Target, a SpoVT-AbrB domain-containing protein from Roseibacillus (possibly one domain of it): MGVPSQSLEGVADHKLDTKYRVAVPAAWRPASGQSVQLRLLRWKHLKVPVLRAMTHEAFEALIESIATNGDVPTGIRNAQKQAVYGESTSVTLNDQGKLTVPKRTAEDFGFEAGGAVHLIGRGRAFDLVSPAHMEELREKEREILESLYDSVDFG

Starting binder, a nanobody: QVQLVESGGGSVQAGGSLRLSCAASGNTFKIFFAGWFRQGPGKEREGVASISRSLNLTYYTDSVKGRFTISQDNAKNTIYLQMNSLKPEDTAMYFCAGLVLDDNGDTYKLTPTYWGRGTQVTVSS

Computed backbone of the complex, before any changes:
């Protein structure tokens, strides 16, 4: 997570162990090799449930972007911020590069002990995606790829 | 901001091959989907092939399936279009385009956000 100035990119497939931990790609780990706390958000990508992990700094930047979005009324912005806080929790990425996912959260999002976890880089964050939701995400992306040409407005 | 620059166009005889490249610079991590479009003389711009950045899923229009291959090298911020078995009807200006999603990973509008200036492909019989 703390590699200097590099975006989190790529896809990795790992397994959730019996203690609900999953390996994080080495390139996404803190350069120090020390244990860190990350914010884990109950989130959606293309309306597909994902767990989104980010640093505290990236999380605060997300909150600030919501707070300063002049295209959205202040009352709605405040509700959005409250929802993001309510859908997040602190989790540990330990010095062995394993991220602990709370058991209830893992189960709610379709992960199983010993089962696969897909990790997807998202720039300043990464997503944990269950096998079932990964298939749904692939289907949504296929639809977008195909429909991109049907609704194009060239101006 | 993102800038897209196409290269690799040119003239070729029917049955030949060309490889187009699209180099991206700037905040390229914002692009979730990328694609190639083309515009022939007197025609509307049409989609050719697209690719998802994260999952490497691809889509092709029927007229190019089996002949064209879209690919990407995310380390170089570049997408490619390998065009084989070219036909005179493939003659067009080819454009690279990118689609950005909002902060929630959704899009209200499925219109490419960024466009390159294009590269000409001419296929003679």
């Amino acid at each position: 997570m703390g590699v200097p100035s590099q975006s989190l990119e790529g896809v990795a497939d790992h397994k959730l162990d019996t203690k609900y931990r999953v390996a994080v790609p080495a390139a996404w780990r803190p350069a120090s090799g020390q244990s860190v706390q990350l914010r884990l958000l109950r989130w959606k990508h293309l309306k597909v449930p994902v767990l989104r992990a980010m640093t505290h700094e990236a999380f605060e930047a997300l909150i600030e972007s919501i707070a300063t979005n002049g295209d959205v009324p202040t009352g709605i912005r405040n509700a959005q911020k409250q929802a993001v806080y309510g859908e997040s929790t602190s989790v540990t990425l330990n010095d062995q590069g394993k991220l602990t996912v709370p058991k209830r959260t893992a189960e709610d999002f379709g992960f199983e002990a010993g089962g696969a976890v897909h990790l997807i880089g998202r720039g300043r964050a990464f997503d944990l995606v269950s096998p079932a939701h990964m298939e749904e995400l692939r289907e949504k992306e296929r639809e977008i790829l195909e429909s991109l040409y049907d609704s194009v407005d060239f101006g | 901001q993102v800038q897209l620059v196409e290269s690799g166009g040119g003239s070729v005889q029917a049955g030949g091959s060309l490889r187009l490249s699209c180099a991206a610079s700037g905040n390229t991590f914002k692009i979730f989907f990328a694609g190639w479009f083309r515009q022939g003389p007197g025609k509307e711009r049409e989609g050719v092939a697209s690719i998802s950045r994260s999952l490497n899923l691809t889509y092709y229009t029927d007229s190019v399936k089996g002949r064209f291959t879209i690919s990407q090298d995310n380390a170089k911020n570049t997408i490619y279009l390998q065009m084989n078995s070219l036909k005179p009807e493939d003659t067009a200006m080819y454009f690279c385009a990118g689609l950005v999603l909002d902060d929630n990973g959704d899009t209200y509008k499925l219109t490419p956000t960024y466009w390159g200036r294009g590269t000409q492909v001419t296929v003679s019989s």

The site centres on a target helix running from Met134 to Tyr149, followed by a loop bearing Val152 and Phe154. Nearby lie the target's Trp43 to Lys47 stretch, Glu9 and Ile120. The starting binder meets the helix with all three CDRs, while its framework covers Val152 and Phe154. Numbering is sequential along each chain, not by an antibody scheme.

Every structure and binding outcome here is computed, with nothing measured. Each round mutates the incumbent, the best binder so far, and is compared with it.

## Round 1

What does I51F/L99M, in CDR2 and CDR3, do to the starting design?

Prediction: The modelled interaction gets much weaker. Originally, binder Ile51 only grazes target Leu145, while binder Leu99 rests against target Leu148. Both replacements are hydrophobic, yet the variant cannot be placed reliably on the target, so there are no new contacts to show which is responsible.

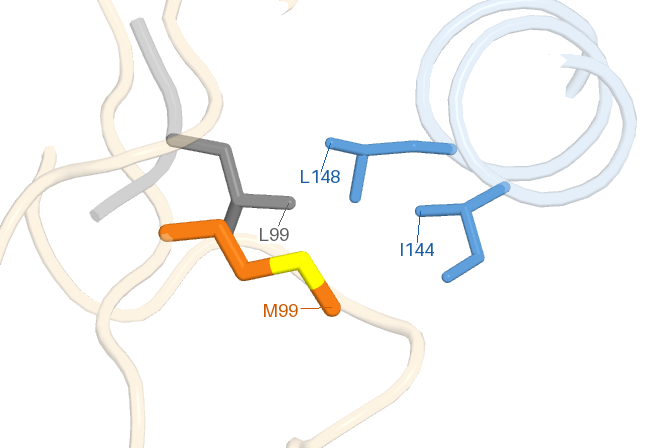
L99M beside target Ile144 and Leu148, with the old side chain gray, the new one orange and target residues blue. In every panel, a dashed line is a polar contact in that particular model; some don't hold up in repeat predictions, and the text doesn't count them.

## Round 2

How does the CDR2 pair S50F/L55D fare?

Prediction: It is expected to reduce affinity sharply, and no dependable pose emerges. Binder Ser50 had hydrogen-bonded to the target's Leu145 backbone, which a phenyl ring cannot do. Binder Leu55 had nestled among target Ile120, Met134, Leu137, Arg138 and Glu141, a partly oily patch where burying a carboxylate is probably costly.

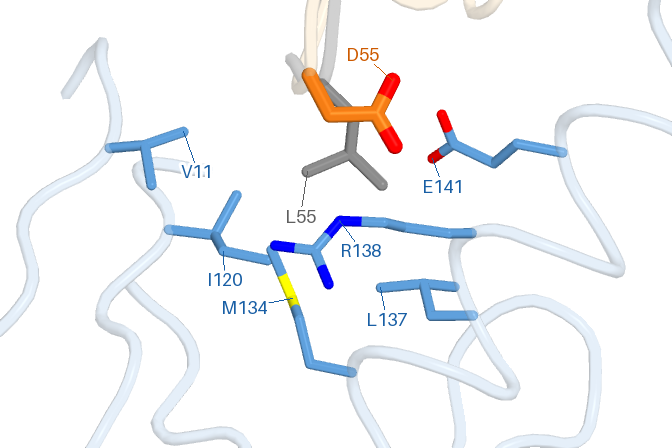
L55D, laid onto the earlier design's pose, with target Ile120, Met134, Leu137, Arg138 and Glu141.

## Round 3

What follows from Y59K/G105N, in CDR2 and CDR3?

Prediction: This variant is expected to be a weaker binder. Replacing the binder's Tyr59 with lysine gains a salt bridge to target Glu146 and keeps contact with Tyr149, but gives up Leu145. Binder Gly105's backbone hydrogen bond to target Leu46 disappears, as does Ser50's to Leu145. The new charge pair apparently cannot cover these losses.

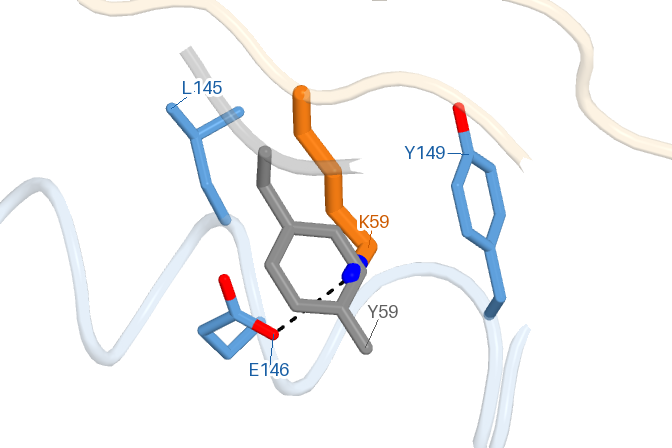
Y59K with target Leu145, Glu146 and Tyr149.

## Round 4

Does F33Y/L55N, in CDR1 and CDR2, help or hurt?

Prediction: The modelled interaction gets far weaker, leaving the binder's position uncertain. Binder Phe33 had lain against target Glu141, Ile144 and Leu145, where an added hydroxyl may not fit. Asn55 is uncharged but still polar, plausibly a poor match for target Met134 and Leu137.

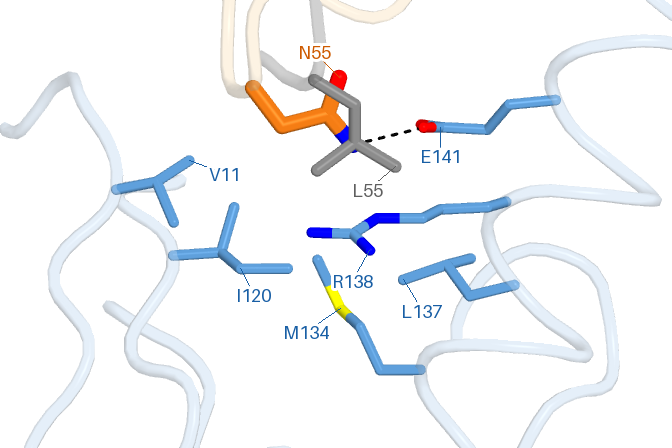
L55N with target Ile120, Met134, Leu137, Arg138 and Glu141.

## Round 5

What happens with S54V/L99D, in CDR2 and CDR3?

Prediction: The pair is expected to reduce affinity greatly, with no trustworthy arrangement of the complex. Valine lacks the hydroxyl with which binder Ser54 can hydrogen-bond to target Arg122. Aspartate puts a charge where binder Leu99 met target Leu148, a likely penalty beside a hydrocarbon side chain.

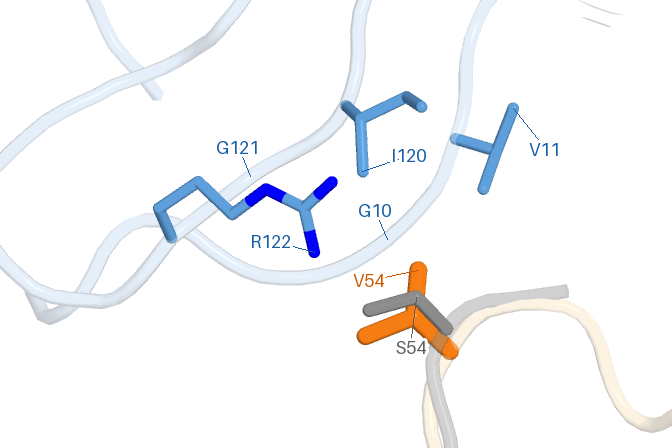
S54V with target Val11, Ile120, Gly121 and Arg122.

## Round 6

How does Y59F/G105P compare with the incumbent?

Prediction: It is expected to be a much weaker binder, and its pose is unresolved. Phe59 retains the ring that lay against target Leu145, Glu146 and Tyr149, dropping only the hydroxyl. Proline restricts the binder's backbone and removes its amide hydrogen where Gly105 bonded to target Leu46. That looks the more disruptive change, though the two are not separated.

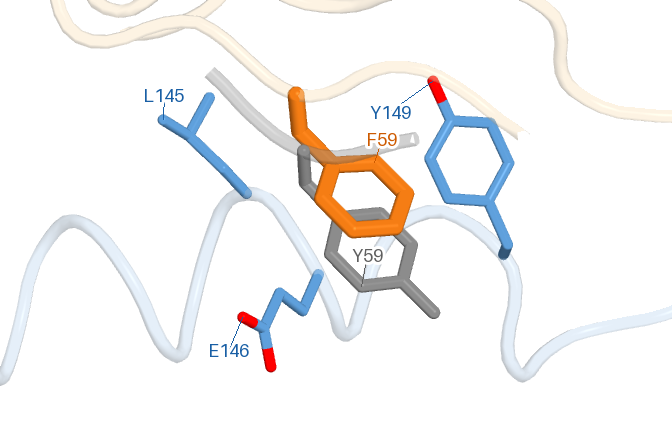
Y59F with target Leu145, Glu146 and Tyr149.

## Round 7

What is the effect of F33A/L99F, in CDR1 and CDR3?

Prediction: It is expected to enhance affinity. Binder Ala33 merely brushes target Leu145, giving up Phe33's broad contact with the helix, while Phe99 keeps target Leu148 and also reaches Val152. Binder Phe32 moves from target His45 to Leu46 and Glu141, and Ser50 gains a hydrogen bond to Tyr149, although Ser54 loses its bond to Arg122.

Removing one ring may make room for the other, but neither mutation is tested alone. Both carry forward in the new incumbent.

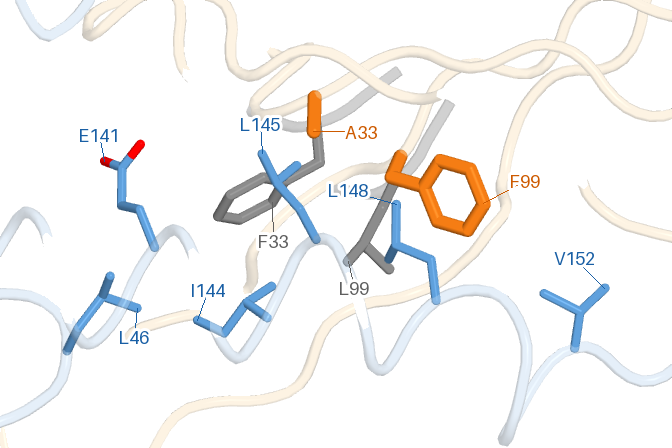
F33A/L99F with target Leu46, Glu141, Ile144, Leu145, Leu148 and Val152.

## Round 8

What does the CDR3 pair D103F/G105P do?

Prediction: The modelled interaction gets much weaker. In the incumbent, binder Asp103 hydrogen-bonds to the target's Leu46 backbone, and Gly105 skims Trp43 and Lys44. Phe103 trades that bond for contact with target Trp43, while Pro105 hardly reaches Lys47. Losing a polar anchor and stiffening the loop could both contribute.

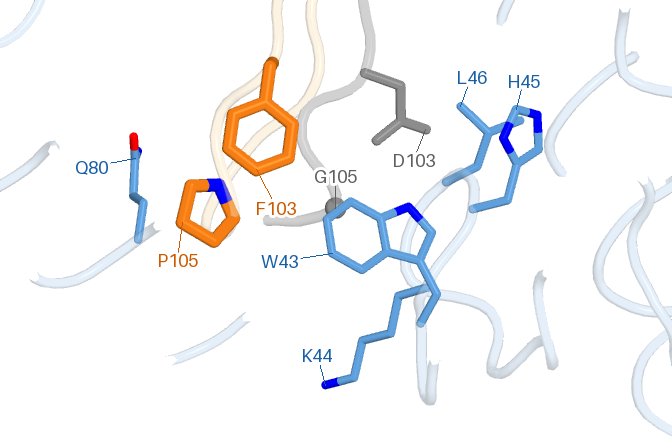
D103F/G105P with target Trp43, Lys44, His45 and Leu46.

## Round 9

Where does F29W/L57W, in CDR1 and CDR2, lead?

Prediction: It is expected to reduce affinity substantially. Binder Trp29 adds target Arg124 to the Gly123 contact that Phe29 had. Trp57 keeps Leu57's contacts with target Arg138, Glu141 and Arg142 and adds a hydrogen bond to the Arg138 backbone. However, the binder's Phe37 and Ser50 lose their packing and hydrogen bonds, respectively, with target Tyr149. The extra bulk may shift the binder along the helix.

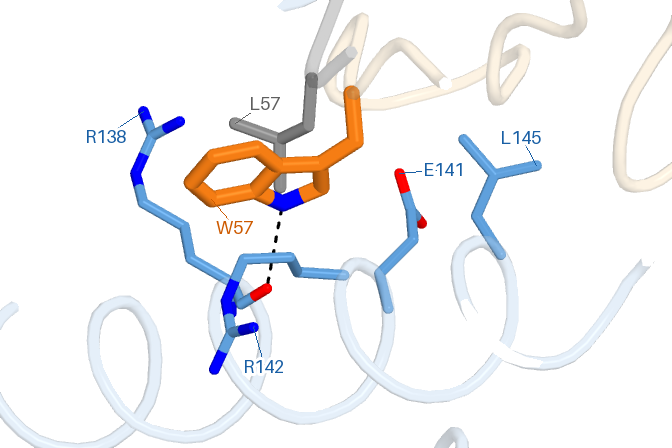
L57W with target Arg138, Glu141, Arg142 and Leu145.

## Round 10

And what of L57V/D106E, in CDR2 and CDR3?

Prediction: The modelled interaction gets stronger. Binder Val57 covers target Arg138, Glu141 and Arg142, just as leucine did. Glu106, like the aspartate before it, only grazes target Lys47, and now also Gln80. Binder Leu55 gains a backbone hydrogen bond to target Arg138, while Ser50's bonds to Tyr149 and Phe32's contact with Leu46 go.

The smaller valine may let CDR2 settle closer, though the credit cannot be divided. Both mutations join the incumbent.

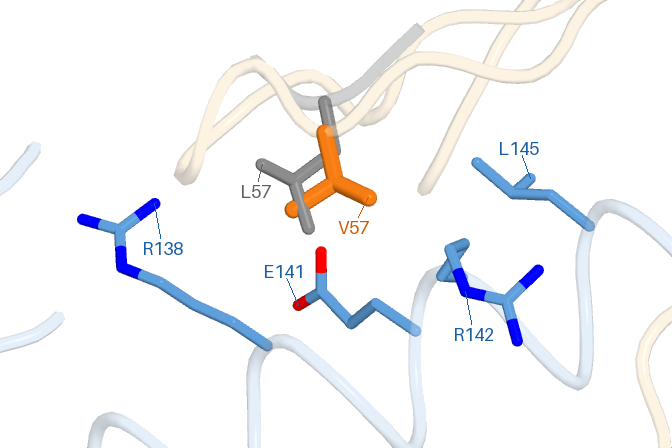
L57V with target Arg138, Glu141, Arg142 and Leu145.

## Round 11

How does L55R/Y108F, in CDR2 and CDR3, turn out?

Prediction: The variant is expected to be a far weaker binder, and it finds no reliable placement. Binder Tyr108, which lay against target Leu46, Lys47 and Ile144, loses only its hydroxyl. Arg55 brings a long, charged side chain to target Met134, Leu137 and Arg138. Like aspartate and asparagine earlier, it may be too polar for this patch.

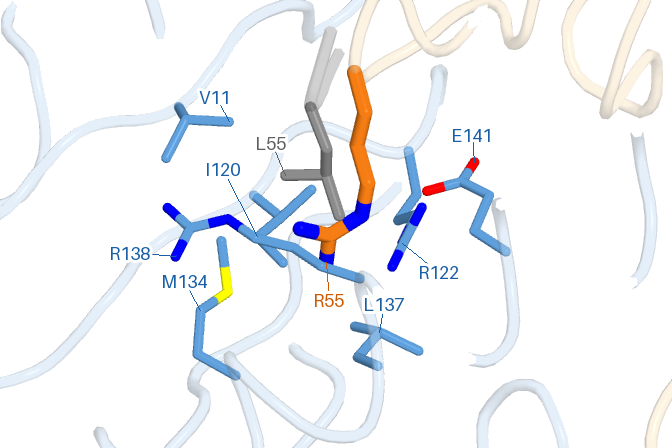
L55R with target Ile120, Met134, Leu137, Arg138 and Glu141.

## Round 12

What comes of F29S/N104T, in CDR1 and CDR3?

Prediction: It is expected to reduce affinity. Binder Phe29 sits against target Ser7 and Glu9 in the incumbent, and Asn104 lightly touches Trp43; neither replacement keeps a steady contact. Binder Leu101 slides from target Leu46 to Ile144, and Asp103 loses its bond to Leu46. A new hydrogen bond from binder Tyr108 to the target's Lys47 backbone seems insufficient compensation.

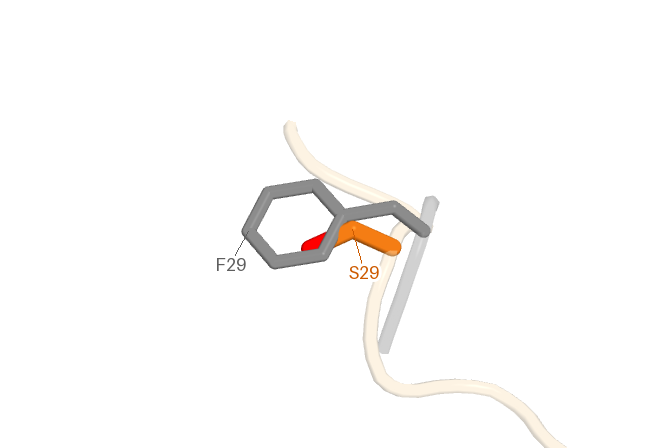
F29S, with the old binder laid onto the new pose and no target residue near enough to draw.

## Round 13

What does D103F/G105P do on the present incumbent?

Prediction: Again, the modelled interaction gets much weaker. Binder Phe103 now lies against target His45 and Leu46, but cannot replace Asp103's hydrogen bond to the Leu46 backbone. Pro105 just skims target Lys47, and binder Leu101 leaves Leu46 for Ile144. The repeat suggests that this loop needs its polar anchor, its flexibility, or both.

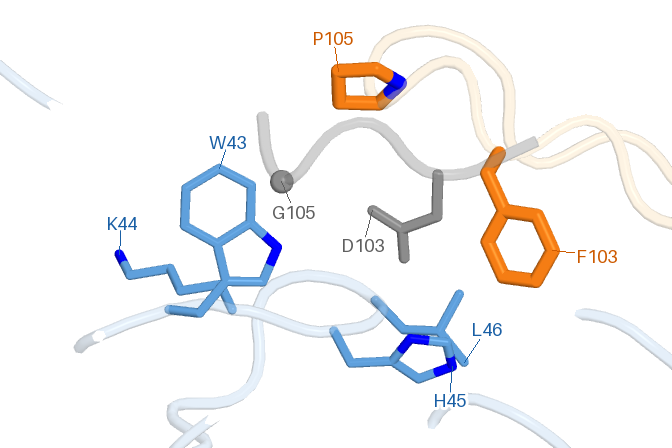
D103F/G105P with target Trp43, Lys44, His45 and Leu46.

## Round 14

Does F29L/Y108F change the picture?

Prediction: It is expected to be a weaker binder. Binder Phe108 preserves tyrosine's contacts with target Leu46, Lys47 and Ile144, but Leu29 lets go of Ser7 and Glu9. Binder Asp103 also loses its bond to target Leu46. These losses may outweigh binder Phe32's new contacts with Leu46 and Ile144 and Ser54's restored bond to Arg122.

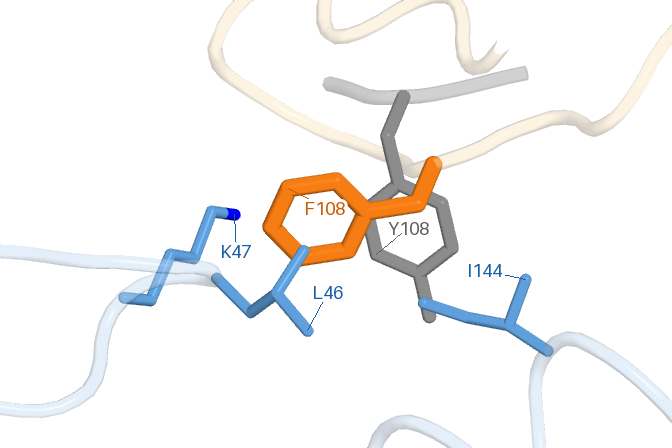
Y108F with target Leu46, Lys47 and Ile144, the old binder laid onto the new pose.

## Round 15

What results from F29W/R53G, in CDR1 and CDR2?

Prediction: The pair is expected to reduce affinity markedly. Binder Trp29 fails to hold Phe29's contacts with target Ser7 and Glu9, and Gly53 removes Arg53's salt bridge to Glu9. The binder thus releases this target loop at two points, and glycine may also loosen CDR2.

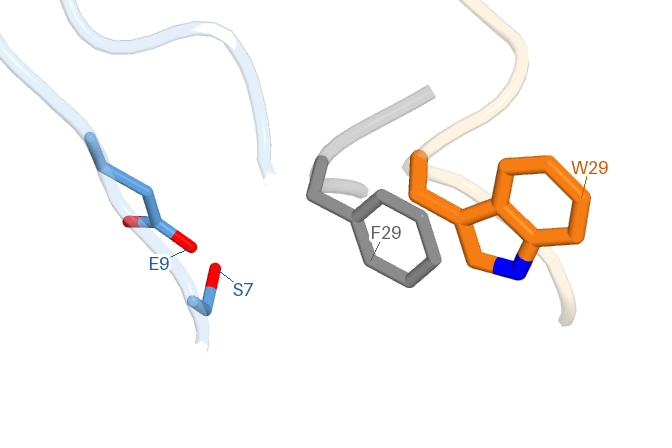
F29W with target Ser7 and Glu9.

## Round 16

How does S54R/N104T, in CDR2 and CDR3, perform?

Prediction: The modelled interaction gets weaker. Binder Ser54 only brushes target Val11 and Ile120, and Arg54 is equally tentative near Val11, Gly121 and Arg122. Thr104 loses the light touch on target Trp43. As in round 12, binder Leu101 and Asp103 lose their contacts with target Leu46, hinting that the shared N104T unsettles CDR3.

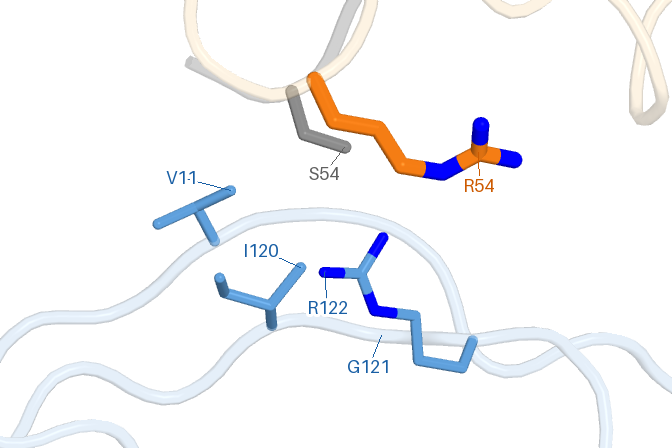
S54R with target Val11, Ile120, Gly121 and Arg122.

## Round 17

What is the outcome of F29L/G105L?

Prediction: This variant is expected to be a much weaker binder. Binder Leu29 retains only a faint touch on target Ser7. Leu105 gains a backbone hydrogen bond to target Lys47, but binder Asp103's bond to Leu46 vanishes. As with asparagine and proline, replacing Gly105 may distort the loop.

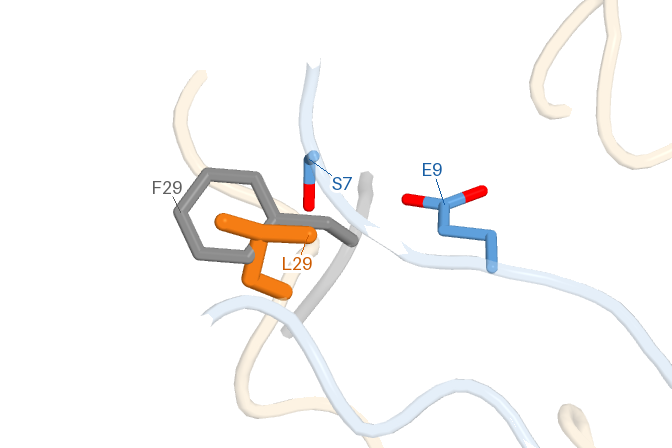
F29L with target Ser7 and Glu9.

## Round 18

What does S54L/L110I, in CDR2 and CDR3, bring?

Prediction: Affinity is expected to stay about the same, and the incumbent stands. Binder Ile110 covers target Ile144 and Leu148, as leucine did, and Leu54 grazes more of the target than serine without settling against it. Binder Phe32 gains target Ile144, while Phe29 loses Ser7 and Arg53 loses its salt bridge to Glu9. That bridge therefore appears dispensable here.

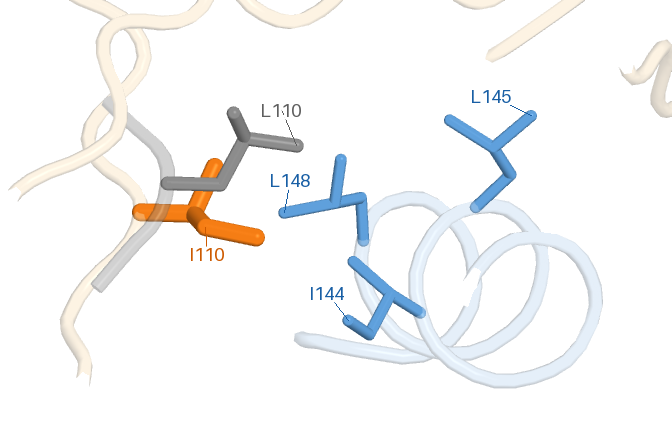
L110I with target Ile144, Leu145 and Leu148.

## What the predictions favor

The best design carries F33A/L57V/L99F/D106E, has a confidently modelled interface, and is expected to be a much stronger binder than the start.

Its sequence: QVQLVESGGGSVQAGGSLRLSCAASGNTFKIFAAGWFRQGPGKEREGVASISRSLNVTYYTDSVKGRFTISQDNAKNTIYLQMNSLKPEDTAMYFCAGFVLDDNGETYKLTPTYWGRGTQVTVSS

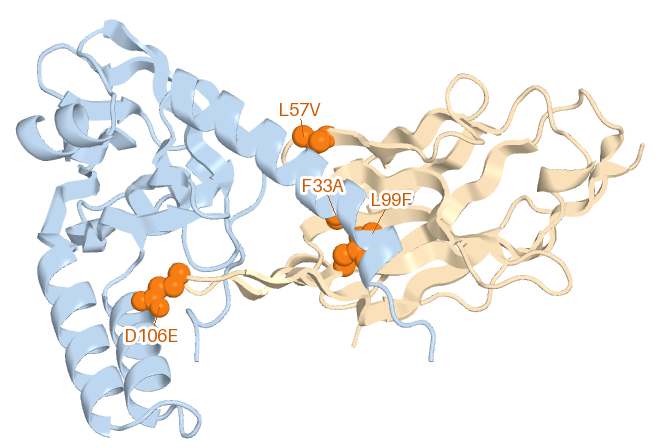
The final complex, with the target pale blue, the binder pale orange and side chains that differ from the start as orange spheres.

Because mutations come in pairs, single-position preferences are inferences. Along the target helix, the predictions favor well-fitted hydrophobic side chains: binder Leu55 against Met134 and Leu137, a compact Val57 by Arg138 and Arg142, and Tyr59 across Leu145 and Tyr149. Target Leu148 suits binder Phe99, paired with a small Ala33, and either leucine or isoleucine at 110. The binder's Phe37, Arg45 and Trp115 cover target Phe154.

Around that core, the favored binder keeps Ser52 bonded to target Glu141, Phe29 against Ser7 and Glu9, and Leu101 and Tyr108 beside Leu46. It also keeps Asp103 bonded to the target's Leu46 backbone, followed by Asn104 and a flexible Gly105.

The predictions argue against polar or charged residues at binder position 55, aspartate at 99, tryptophan at 57, and replacing Phe29 or Gly105. An added hydrogen bond or salt bridge is a poor bargain when it comes with the loss of established contacts along the target helix or at Leu46.